# Step Notes on a Nanobody for Adenosylmethionine Decarboxylase

Target, adenosylmethionine decarboxylase from Chloroflexota (possibly one domain of it): MHLVIDGHDCDTKILQNQKLITTFLEELPNKIGMSKLMSPKVNKYAAKNEEDWGISGFVIIAESHISVHTFPARKYINIDVFSCKNFNVKEIISEVKKYFKLKNVKYWKINRGINTISTNNSNQSLE

Starting nanobody, numbered sequentially along the chain: QVQLQESGGGLVQPGGSLRLSCAASGTDEPPDFMGWYRQAPGKERELVASIADNGHASYAESVEGRFTISRDNVKNTLYLQMNSLKPEDTAMYYCRDFGTKSWGQGTQVTVSS

Computed backbone of the complex, before any changes:
Amino acid sequence: MHLVIDGHDCDTKILQNQKLITTFLEELPNKIGMSKLMSPKVNKYAAKNEEDWGISGFVIIAESHISVHTFPARKYINIDVFSCKNFNVKEIISEVKKYFKLKNVKYWKINRGINTISTNNSNQSLE
Amino acid sequence: QVQLQESGGGLVQPGGSLRLSCAASGTDEPPDFMGWYRQAPGKERELVASIADNGHASYAESVEGRFTISRDNVKNTLYLQMNSLKPEDTAMYYCRDFGTKSWGQGTQVTVSS
């Protein structure tokens, strides 16, 4: 299951908070019943333009990953949660909203796998 | 409110070097992301180089390999080392704090024989 999340109109101070992003990547795996394979990697990125600087981080979990990219100048965050296991989408969205104090969230669920043909069969839900 | 003050501009011959400085004050913490912009007469300001407080930096293609951005987080000062200067580098150079969108007053760089 692959959950992709966009947060809009975010608080720019929260999007610049590297400790918060690191804590999110450290704690979320346990909340979805998964073990980390590594400590999170989190870095600040200075961009070639004024809009795309921010913080990027990821953590590898078992056969999967969680990633975060923030764009403070755009008031935007994206988060990917990919897992071979099923997980509670509503619970993850609730946790993401709590960590980053998000009010404007869009998300999509994508089915992927060895036997999945990814032509026009993508599944998406908006909430 | 962060306050930014640039210095180090001047007149230099082609192939010469200058080091620009930008002192940041009015805040207890160093700015997370800063950059140098330049504006030539009749042109828009353009981003020349940017740097995060962890030292990660990016450069415009036109200056890559010739300019080096750096910062001293203890002195709260941003630097631009400009080497192999060309006449097209002639511009007013501005420091910016990306987080607060604050600008400095600028320092003039003139490259001419």
């Amino acid at each position: 299951m692959h959950l992709v999340i966009d947060g809009h109109d975010c608080d720019t101070k929260i999007l610049q908070n590297q400790k918060l992003i690191t804590t999110f990547l450290e704690e979320l795996p346990n909340k979805i019943g998964m073990s980390k394979l590594m400590s999170p990697k989190v870095n600040k990125y200075a961009a070639k333009n004024e809009e795309d600087w921010g913080i990027s981080g990821f953590v590898i979990i078992a056969e999967s990953h969680i990633s975060v990219h923030t764009f403070p100048a755009r008031k935007y965050i994206n988060i990917d949660v990919f897992s071979c296991k099923n997980f509670n989408v509503k619970e993850i969205i609730s946790e993401v909203k709590k960590y980053f104090k998000l009010k404007n969230v869009k998300y999509w669920k994508i089915n992927r796998g060895i036997n999945t043909i990814s032509t026009n069969n993508s599944n998406q839900s908006l909430e | 409110q962060v306050q930014l003050q640039e210095s180090g501009g001047g007149l230099v011959q082609p192939g010469g070097s200058l080091r620009l400085s930008c002192a940041a004050s009015g805040t207890d913490e160093p700015p997370d992301f800063m950059g140098w912009y330049r504006q030539a007469p009749g042109k828009e300001r353009e981003l020349v180089a940017s740097i995060a407080d962890n030292g990660h930096a990016s450069y415009a293609e036109s200056v890559e390999g010739r300019f080096t951005i750096s910062r001293d987080n203890v002195k709260n000062t941003l630097y631009l080392q400009m080497n192999s200067l060309k006449p097209e580098d002639t511009a007013m150079y501005y420091c910016r704090d990306f987080g607060t969108k604050s600008w400095g007053q600028g320092t003039q760089v003139t490259v001419s024989s």

Structures and outcomes alike were computed, not measured: every statement about binding rests on a predicted score for the interface.

## CDR2, positions 56 to 59, and CDR3 position 101

Step 1 paired two CDR2 substitutions, H56N and S58G. Their joint effect on binding, judged against the starting design, was predicted to be a reduction. His56 had packed on the target's Tyr45 and Ala46 and hydrogen-bonded to the backbone of Ala46; Asn56 kept only the hydrogen bond. Ser58 had bonded to the same backbone and packed on Ala47 and Lys48, whereas Gly58 just grazed Ala46. The likely reason is lost side-chain surface, though the pair cannot be split. The starting design stayed the best.

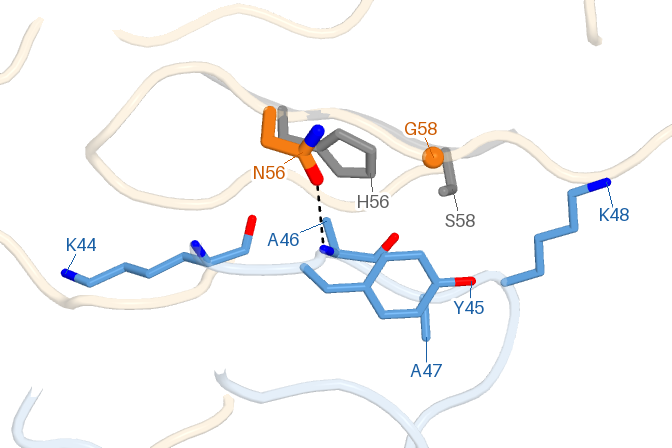
H56N and S58G with target residues Lys44, Tyr45, Ala46, Ala47 and Lys48; old side chains are gray, new ones orange and the target's residues blue. Each close-up shows one of several predicted models, with close polar atoms joined by dashes; the description keeps to bonds found in a majority of the models.

Step 2 combined S58A in CDR2 with K101G in CDR3. This variant was predicted to gain affinity for the target, and both substitutions were carried forward. Ala58 gave up the serine's hydrogen bond to the backbone of Ala46 but still packed on Ala47 and Lys48. Position 101 had no steady target contact before or after. Perhaps a small nonpolar side chain suits this patch better than a polar one, but K101G was never tried alone, so its share is unknown.

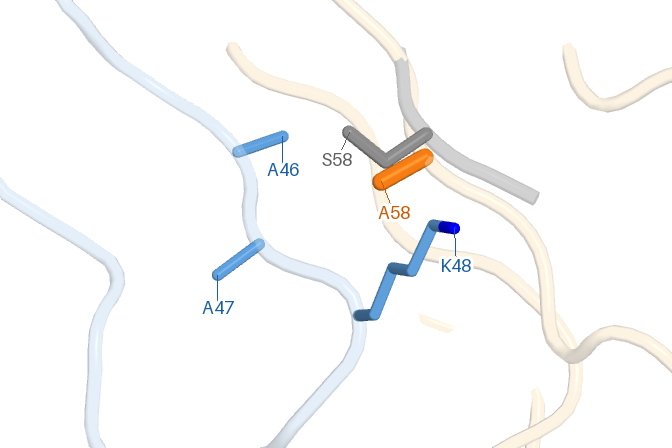
S58A beside target residues Ala46, Ala47 and Lys48.

Step 3 tried Y59F, at the edge of CDR2. Had the best design so far taken it on, the computed result would have been no change in binding. Tyr59 made only slight contact with the target's Lys48, and Phe59 did the same. The substitution removes one hydroxyl group, which seems to have had no important partner on the target.

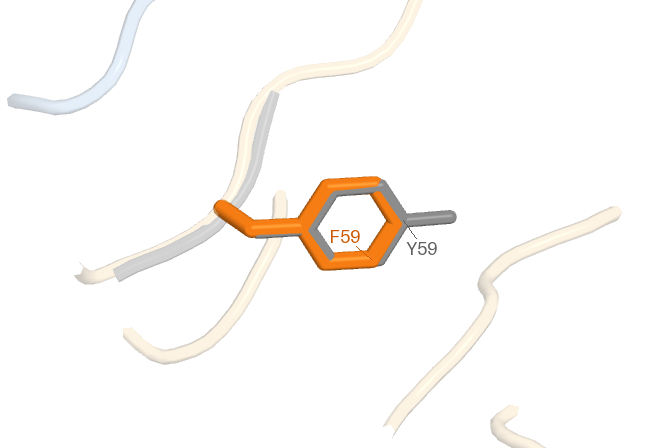
Y59F, with no target residue close enough to be drawn.

## CDR1, positions 32 and 33, with position 59

Step 4 changed two neighbors in CDR1, D32F and F33L. Seemingly, the variant's predicted affinity was lower than that of the best design so far. Asp32 had packed on the target's Lys44 and formed a salt bridge with it. Phe32 spread over Gln16, Lys44, Trp53, Gly54 and Ile55, but carried no charge to pair with the lysine. Leu33 touched Ala46 and Trp53, where Phe33 had packed on Lys44, Trp53 and Gly54. Phe98 also gained packing on Glu50. The lost salt bridge may have outweighed the added contacts, though F33L could share the blame.

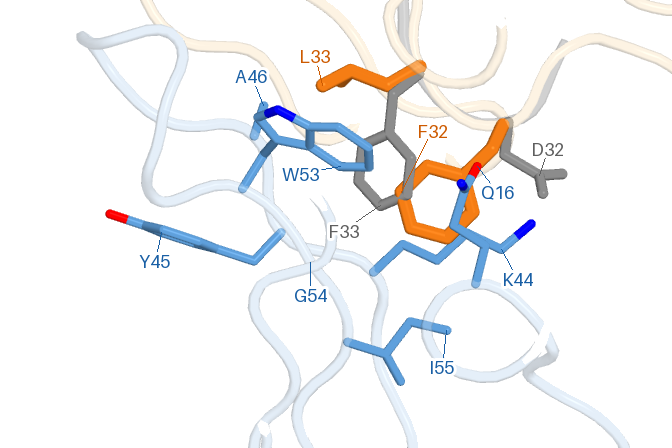
D32F and F33L with target residues Gln16, Lys44, Tyr45, Ala46, Trp53, Gly54 and Ile55.

Step 5 joined D32F to Y59N. Together they appeared strongly detrimental to predicted binding. Phe32 still packed on Lys44, but the salt bridge was gone again; Asn59, like Tyr59, only skimmed Lys48. Losing the negative charge opposite a lysine is the likelier cause, since position 59 had so little contact to lose. Y59N was not tested by itself, however.

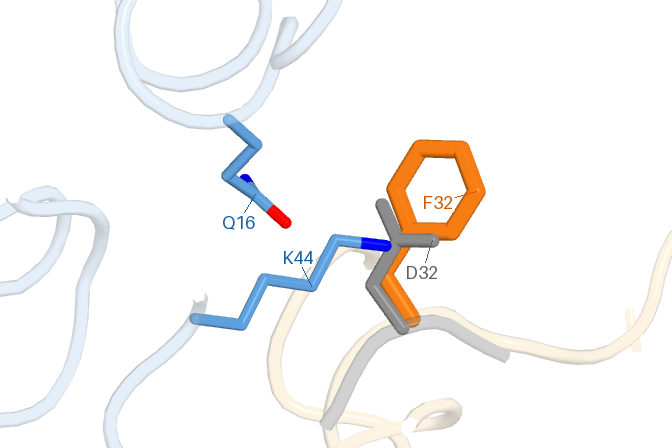
D32F with target residues Gln16 and Lys44.

## CDR3, position 98

Step 6 made a single substitution in CDR3, F98I. Its effect on binding, judged against the best design so far, was predicted to be neutral. Phe98 had packed on the target's Trp53, and Ile98 did too. Elsewhere, the backbone of Gly99 gained a hydrogen bond to Gln16, while Tyr37 lost its hydrogen bond to Glu50. One nonpolar side chain probably stood in for another here.

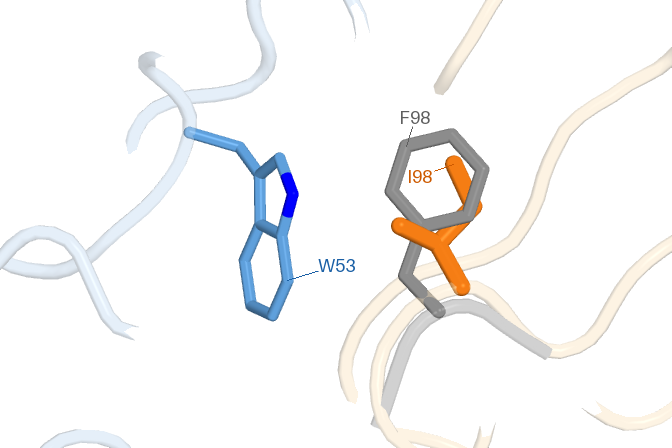
F98I beside target residue Trp53.

Step 7 placed methionine at the same position, F98M. The variant was predicted to gain affinity for the target, so Met98 joined the best design. It kept the packing on Trp53 and added packing on Glu50. The backbone of Gly99 again gained a hydrogen bond to Gln16, but Ile98 had come with that bond and no predicted gain. Methionine's longer side chain, reaching both residues, may be what helped.

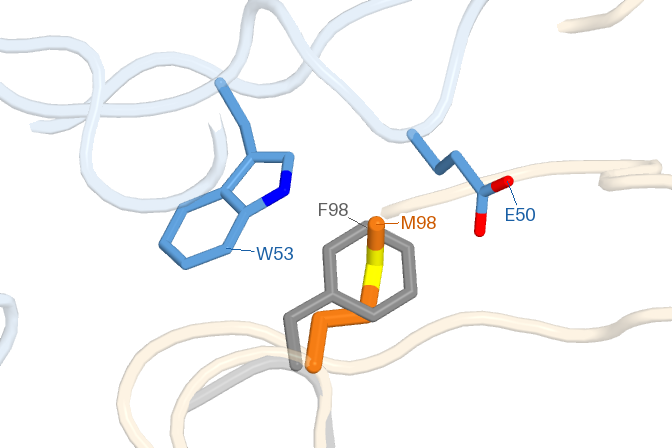
F98M with target residues Glu50 and Trp53.

## CDR2, positions 56 and 59

Step 8 combined H56L and Y59S. Were the binder to take on both, the predicted result would be a loss of binding. Leu56 still packed on the target's Tyr45 but lost both the packing on Ala46 and the hydrogen bond to its backbone. Ser59 stayed at the margin near Lys48. Glu64 gained a salt bridge with Lys48, while Ala58 lost its packing on Ala46 and Met98 its packing on Glu50. Leucine cannot replace histidine's hydrogen bond, a plausible reason for the drop, although Y59S was not isolated.

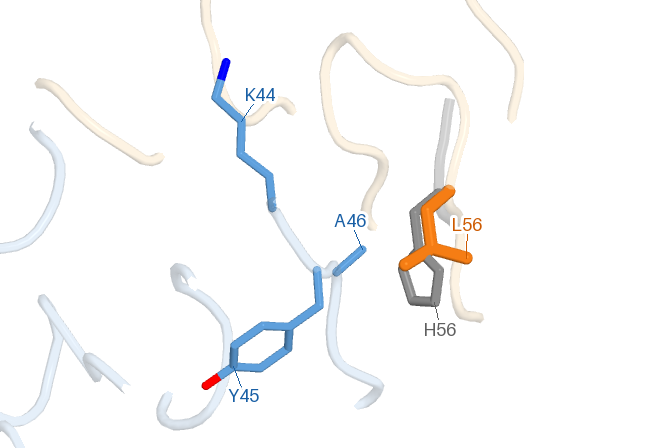
H56L with target residues Lys44, Tyr45 and Ala46.

## CDR3 position 98 and CDR2 position 57

Step 9 returned to CDR3 with M98P. Seemingly, the variant's predicted affinity was far lower than that of the best design so far. Pro98 packed on Trp53 but no longer on Glu50, and the hydrogen bond from the backbone of Gly99 to Gln16 disappeared. Ile98 had also packed on Trp53 alone without a predicted loss, so reach does not explain so large a drop. Proline's rigid ring may have disturbed the loop.

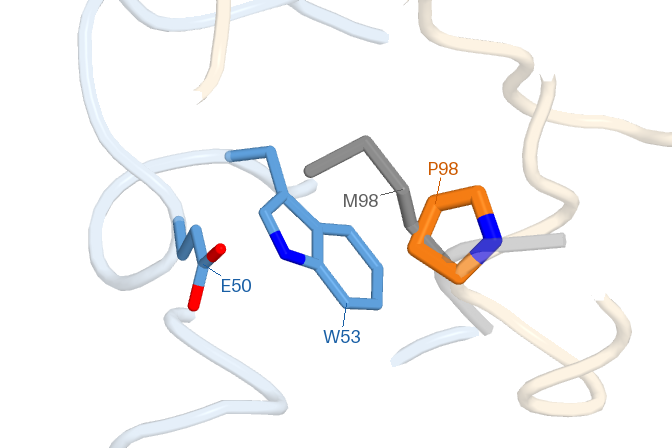
M98P with target residues Glu50 and Trp53.

Step 10 tried A57F in CDR2. It appeared inconsequential for predicted binding. Ala57 had little contact with the target's Ala46, and the much larger Phe57 had no more. Met98 lost its packing on Glu50, yet the prediction held level, so that one contact cannot count for everything. Position 57 probably faces too little of the target for size to matter.

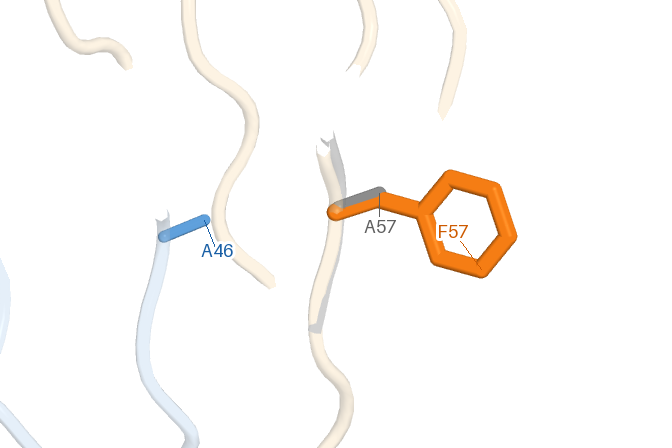
A57F beside target residue Ala46.

## CDR1, position 33

Step 11 changed Phe33 alone, F33W. Its effect on binding, judged against the best design so far, was predicted to be an improvement, and Trp33 was carried forward. Phe33 had packed on the target's Lys44, Trp53 and Gly54. Trp33 kept all three, added Gln16 and Ile55, and hydrogen-bonded to the backbone of Tyr45. A larger aromatic side chain that can also hydrogen-bond seems well matched to this site.

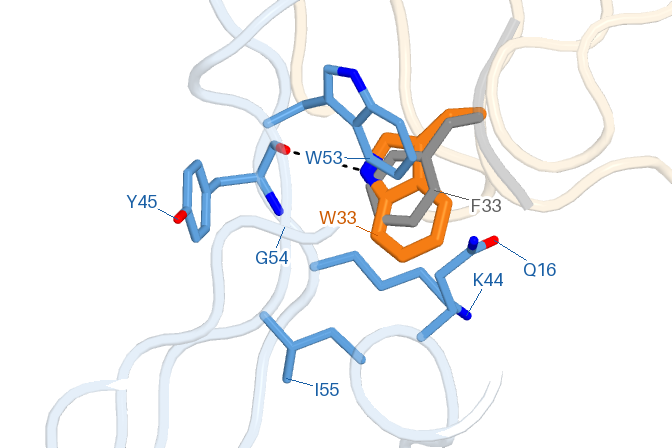
F33W with target residues Gln16, Lys44, Tyr45, Trp53, Gly54 and Ile55.

Step 12 replaced that tryptophan with isoleucine, W33I. The variant was predicted to lose much of its affinity for the target. Ile33 packed only on Ala46 and Trp53; contact with Gln16, Lys44, Gly54 and Ile55 went, as did the hydrogen bond to the backbone of Tyr45. The probable reason is that isoleucine is too small, and not aromatic, to cover the same ground.

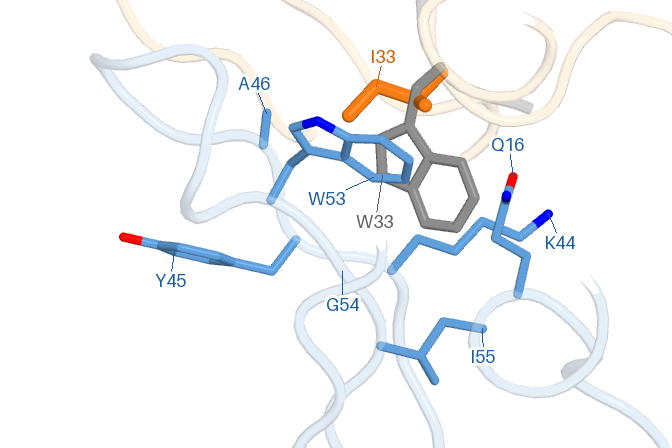
W33I with target residues Gln16, Lys44, Tyr45, Ala46, Trp53, Gly54 and Ile55.

## CDR2 position 59, CDR3 position 99 and CDR1 position 32

Step 13 put a negative charge at the edge of CDR2, Y59D. Had the best design so far taken it on, the computed result would have been no change in binding. Asp59 made the same faint contact with Lys48 as Tyr59, without a salt bridge. Ala58 lost its packing on Ala46, at no predicted cost. The side chain at 59 seems too marginal for its charge to matter.

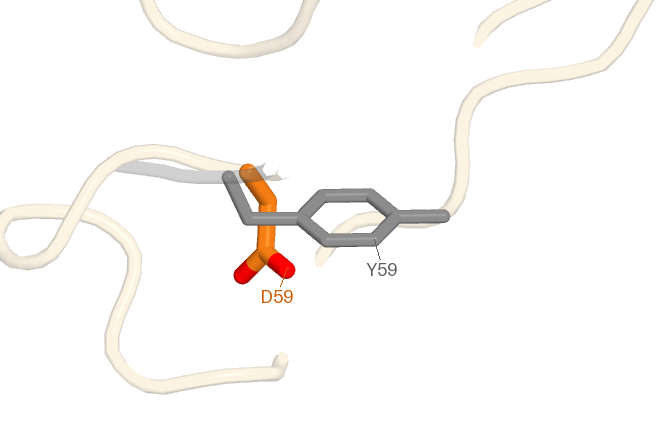
Y59D, with no target residue close enough to be drawn.

Step 14 tested G99L in CDR3. Seemingly, the variant's predicted affinity was lower than that of the best design so far. The backbone of Gly99 had hydrogen-bonded to the target's Gln16. Leu99 packed on Gln16 and Trp53 instead, and the bond was lost. The new packing evidently did not make up for it in the prediction; leucine's bulk may be unwelcome where glycine fits.

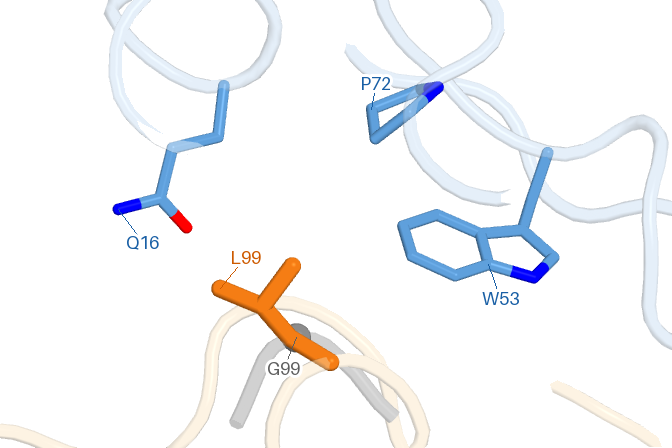
G99L with target residues Gln16, Trp53 and Pro72.

Step 15 exchanged one acid for another in CDR1, D32E. It appeared inconsequential for predicted binding. Glu32 packed on Lys44 and formed a salt bridge with it, just as Asp32 had. The shared negative charge probably matters more here than the small difference in length.

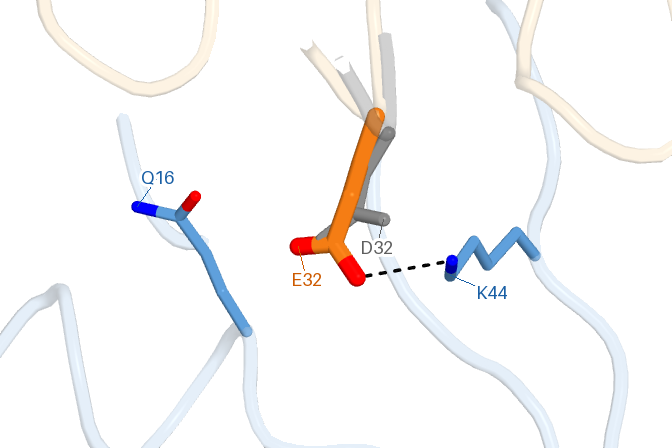
D32E with target residues Gln16 and Lys44.

## CDR2, positions 52 and 53

Step 16 introduced D53W. Its effect on binding, judged against the best design so far, was predicted to be a reduction. Asp53 had packed on the target's Lys44 and formed a salt bridge with it, a second acid beside that lysine along with Asp32. Trp53 of the binder found no steady contact, though Ala52 gained packing on Tyr45. The loss of negative charge opposite Lys44 is the likely reason.

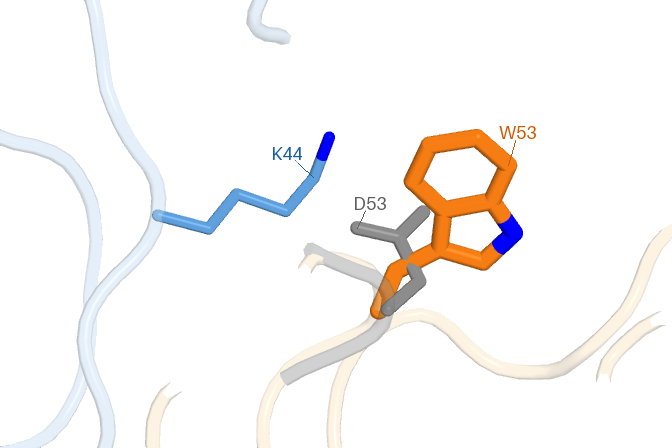
D53W beside target residue Lys44.

Step 17 moved one position back, A52Q. The variant was predicted to lose a great deal of affinity for the target. Ala52 had packed on Lys44. With Gln52 the model settled on no reliable placement of the binder, so there are no new contacts to read. A longer, polar side chain may not fit where alanine did, but the contacts cannot confirm it.

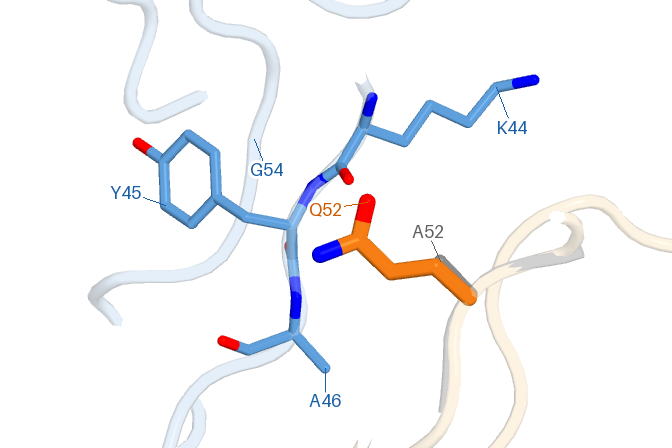
A52Q, laid onto the earlier design's pose, with target residues Lys44, Tyr45, Ala46 and Gly54.

## CDR1 position 33 with CDR3 position 98, and CDR2 position 59

Step 18 paired W33F with M98R. Were the binder to take on both, the predicted result would be a loss of binding. Phe33 packed on Lys44, Trp53 and Gly54, without tryptophan's contacts to Gln16 and Ile55 or its hydrogen bond to the backbone of Tyr45. Arg98 hydrogen-bonded to the backbones of Ala46 and Asn49 and kept packing on Trp53, but left Glu50. Ser50 gained a hydrogen bond to the backbone of Ala46, while His56 and Ala58 lost their packing there. Step 11 had compared Phe33 and Trp33 directly, so W33F probably accounts for some of the loss; the effect of M98R alone remains unknown.

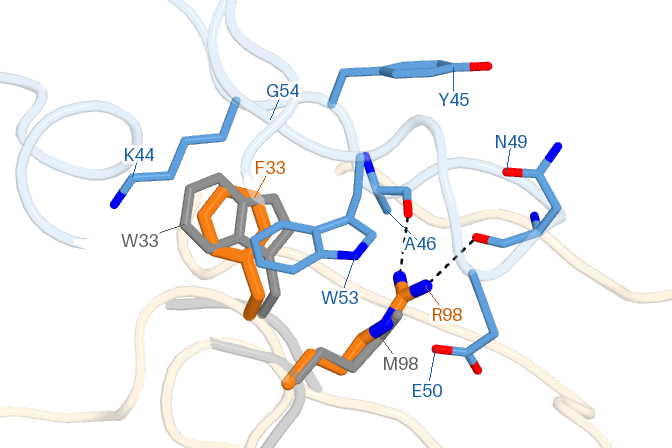
W33F and M98R with target residues Lys44, Tyr45, Ala46, Asn49, Glu50, Trp53 and Gly54.

Step 19 repeated Y59F, now alongside Trp33 and Met98. Seemingly, the variant's predicted affinity was the same as that of the best design so far. Phe59, like Tyr59, came only marginally near Lys48. As in step 3, the hydroxyl group appears to have no important role.

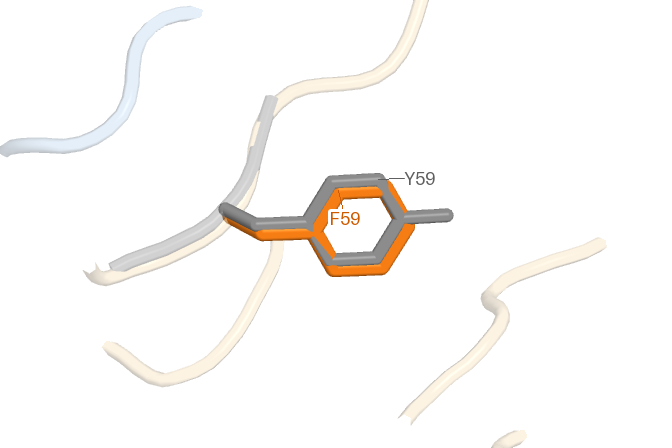
Y59F, with no target residue close enough to be drawn.

## The best design overall

The best design carried S58A, K101G, F98M and F33W, and was predicted to bind far better than the starting nanobody: QVQLQESGGGLVQPGGSLRLSCAASGTDEPPDWMGWYRQAPGKERELVASIADNGHAAYAESVEGRFTISRDNVKNTLYLQMNSLKPEDTAMYYCRDMGTGSWGQGTQVTVSS

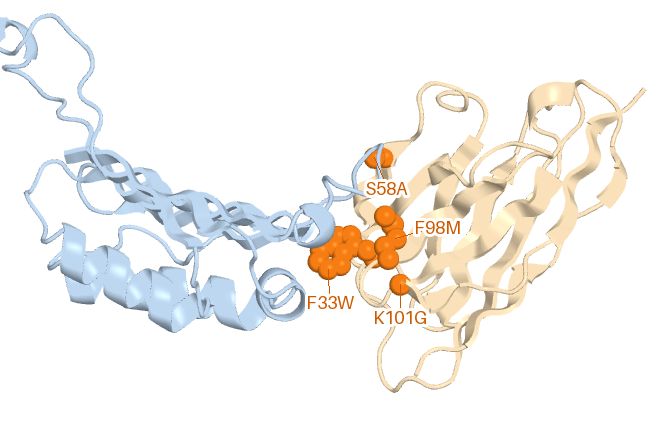
The whole final complex, target pale blue and binder pale orange, with side chains that differ from the start as orange spheres.

## What this target wants from a binder

The predictions favor a large aromatic side chain at position 33, with tryptophan ahead of phenylalanine. It covers the target from Gln16 to Ile55; isoleucine there was predicted to be far worse, and leucine fared poorly in a pair.

Lys44 calls for negative charge. At position 32, aspartate and glutamate were predicted to be equivalent, while both pairs containing phenylalanine lost. Aspartate is also favored over tryptophan at 53.

Position 98 favors a flexible, nonpolar methionine over Trp53 and Glu50. Phenylalanine and isoleucine were predicted to serve less well, and proline is best avoided. Arginine was tried only alongside W33F, so its own merit is open. Next to it, glycine at 99 is favored over leucine.

In CDR2, small side chains look best at 52 and 58: glutamine at 52 was predicted to be very costly, and alanine at 58 came with a gain, though paired with K101G. Histidine at 56 is worth keeping, since both pairs that replaced it lost, with the doubt that pairs bring. Positions 57 and 59 tolerated the single substitutions tried and offer little to gain.

Tyr37, Leu47, Ser50, Asn54 and Arg96 also touch the target in the model, Arg96 through a salt bridge with Glu50. None was varied, so their importance is untested.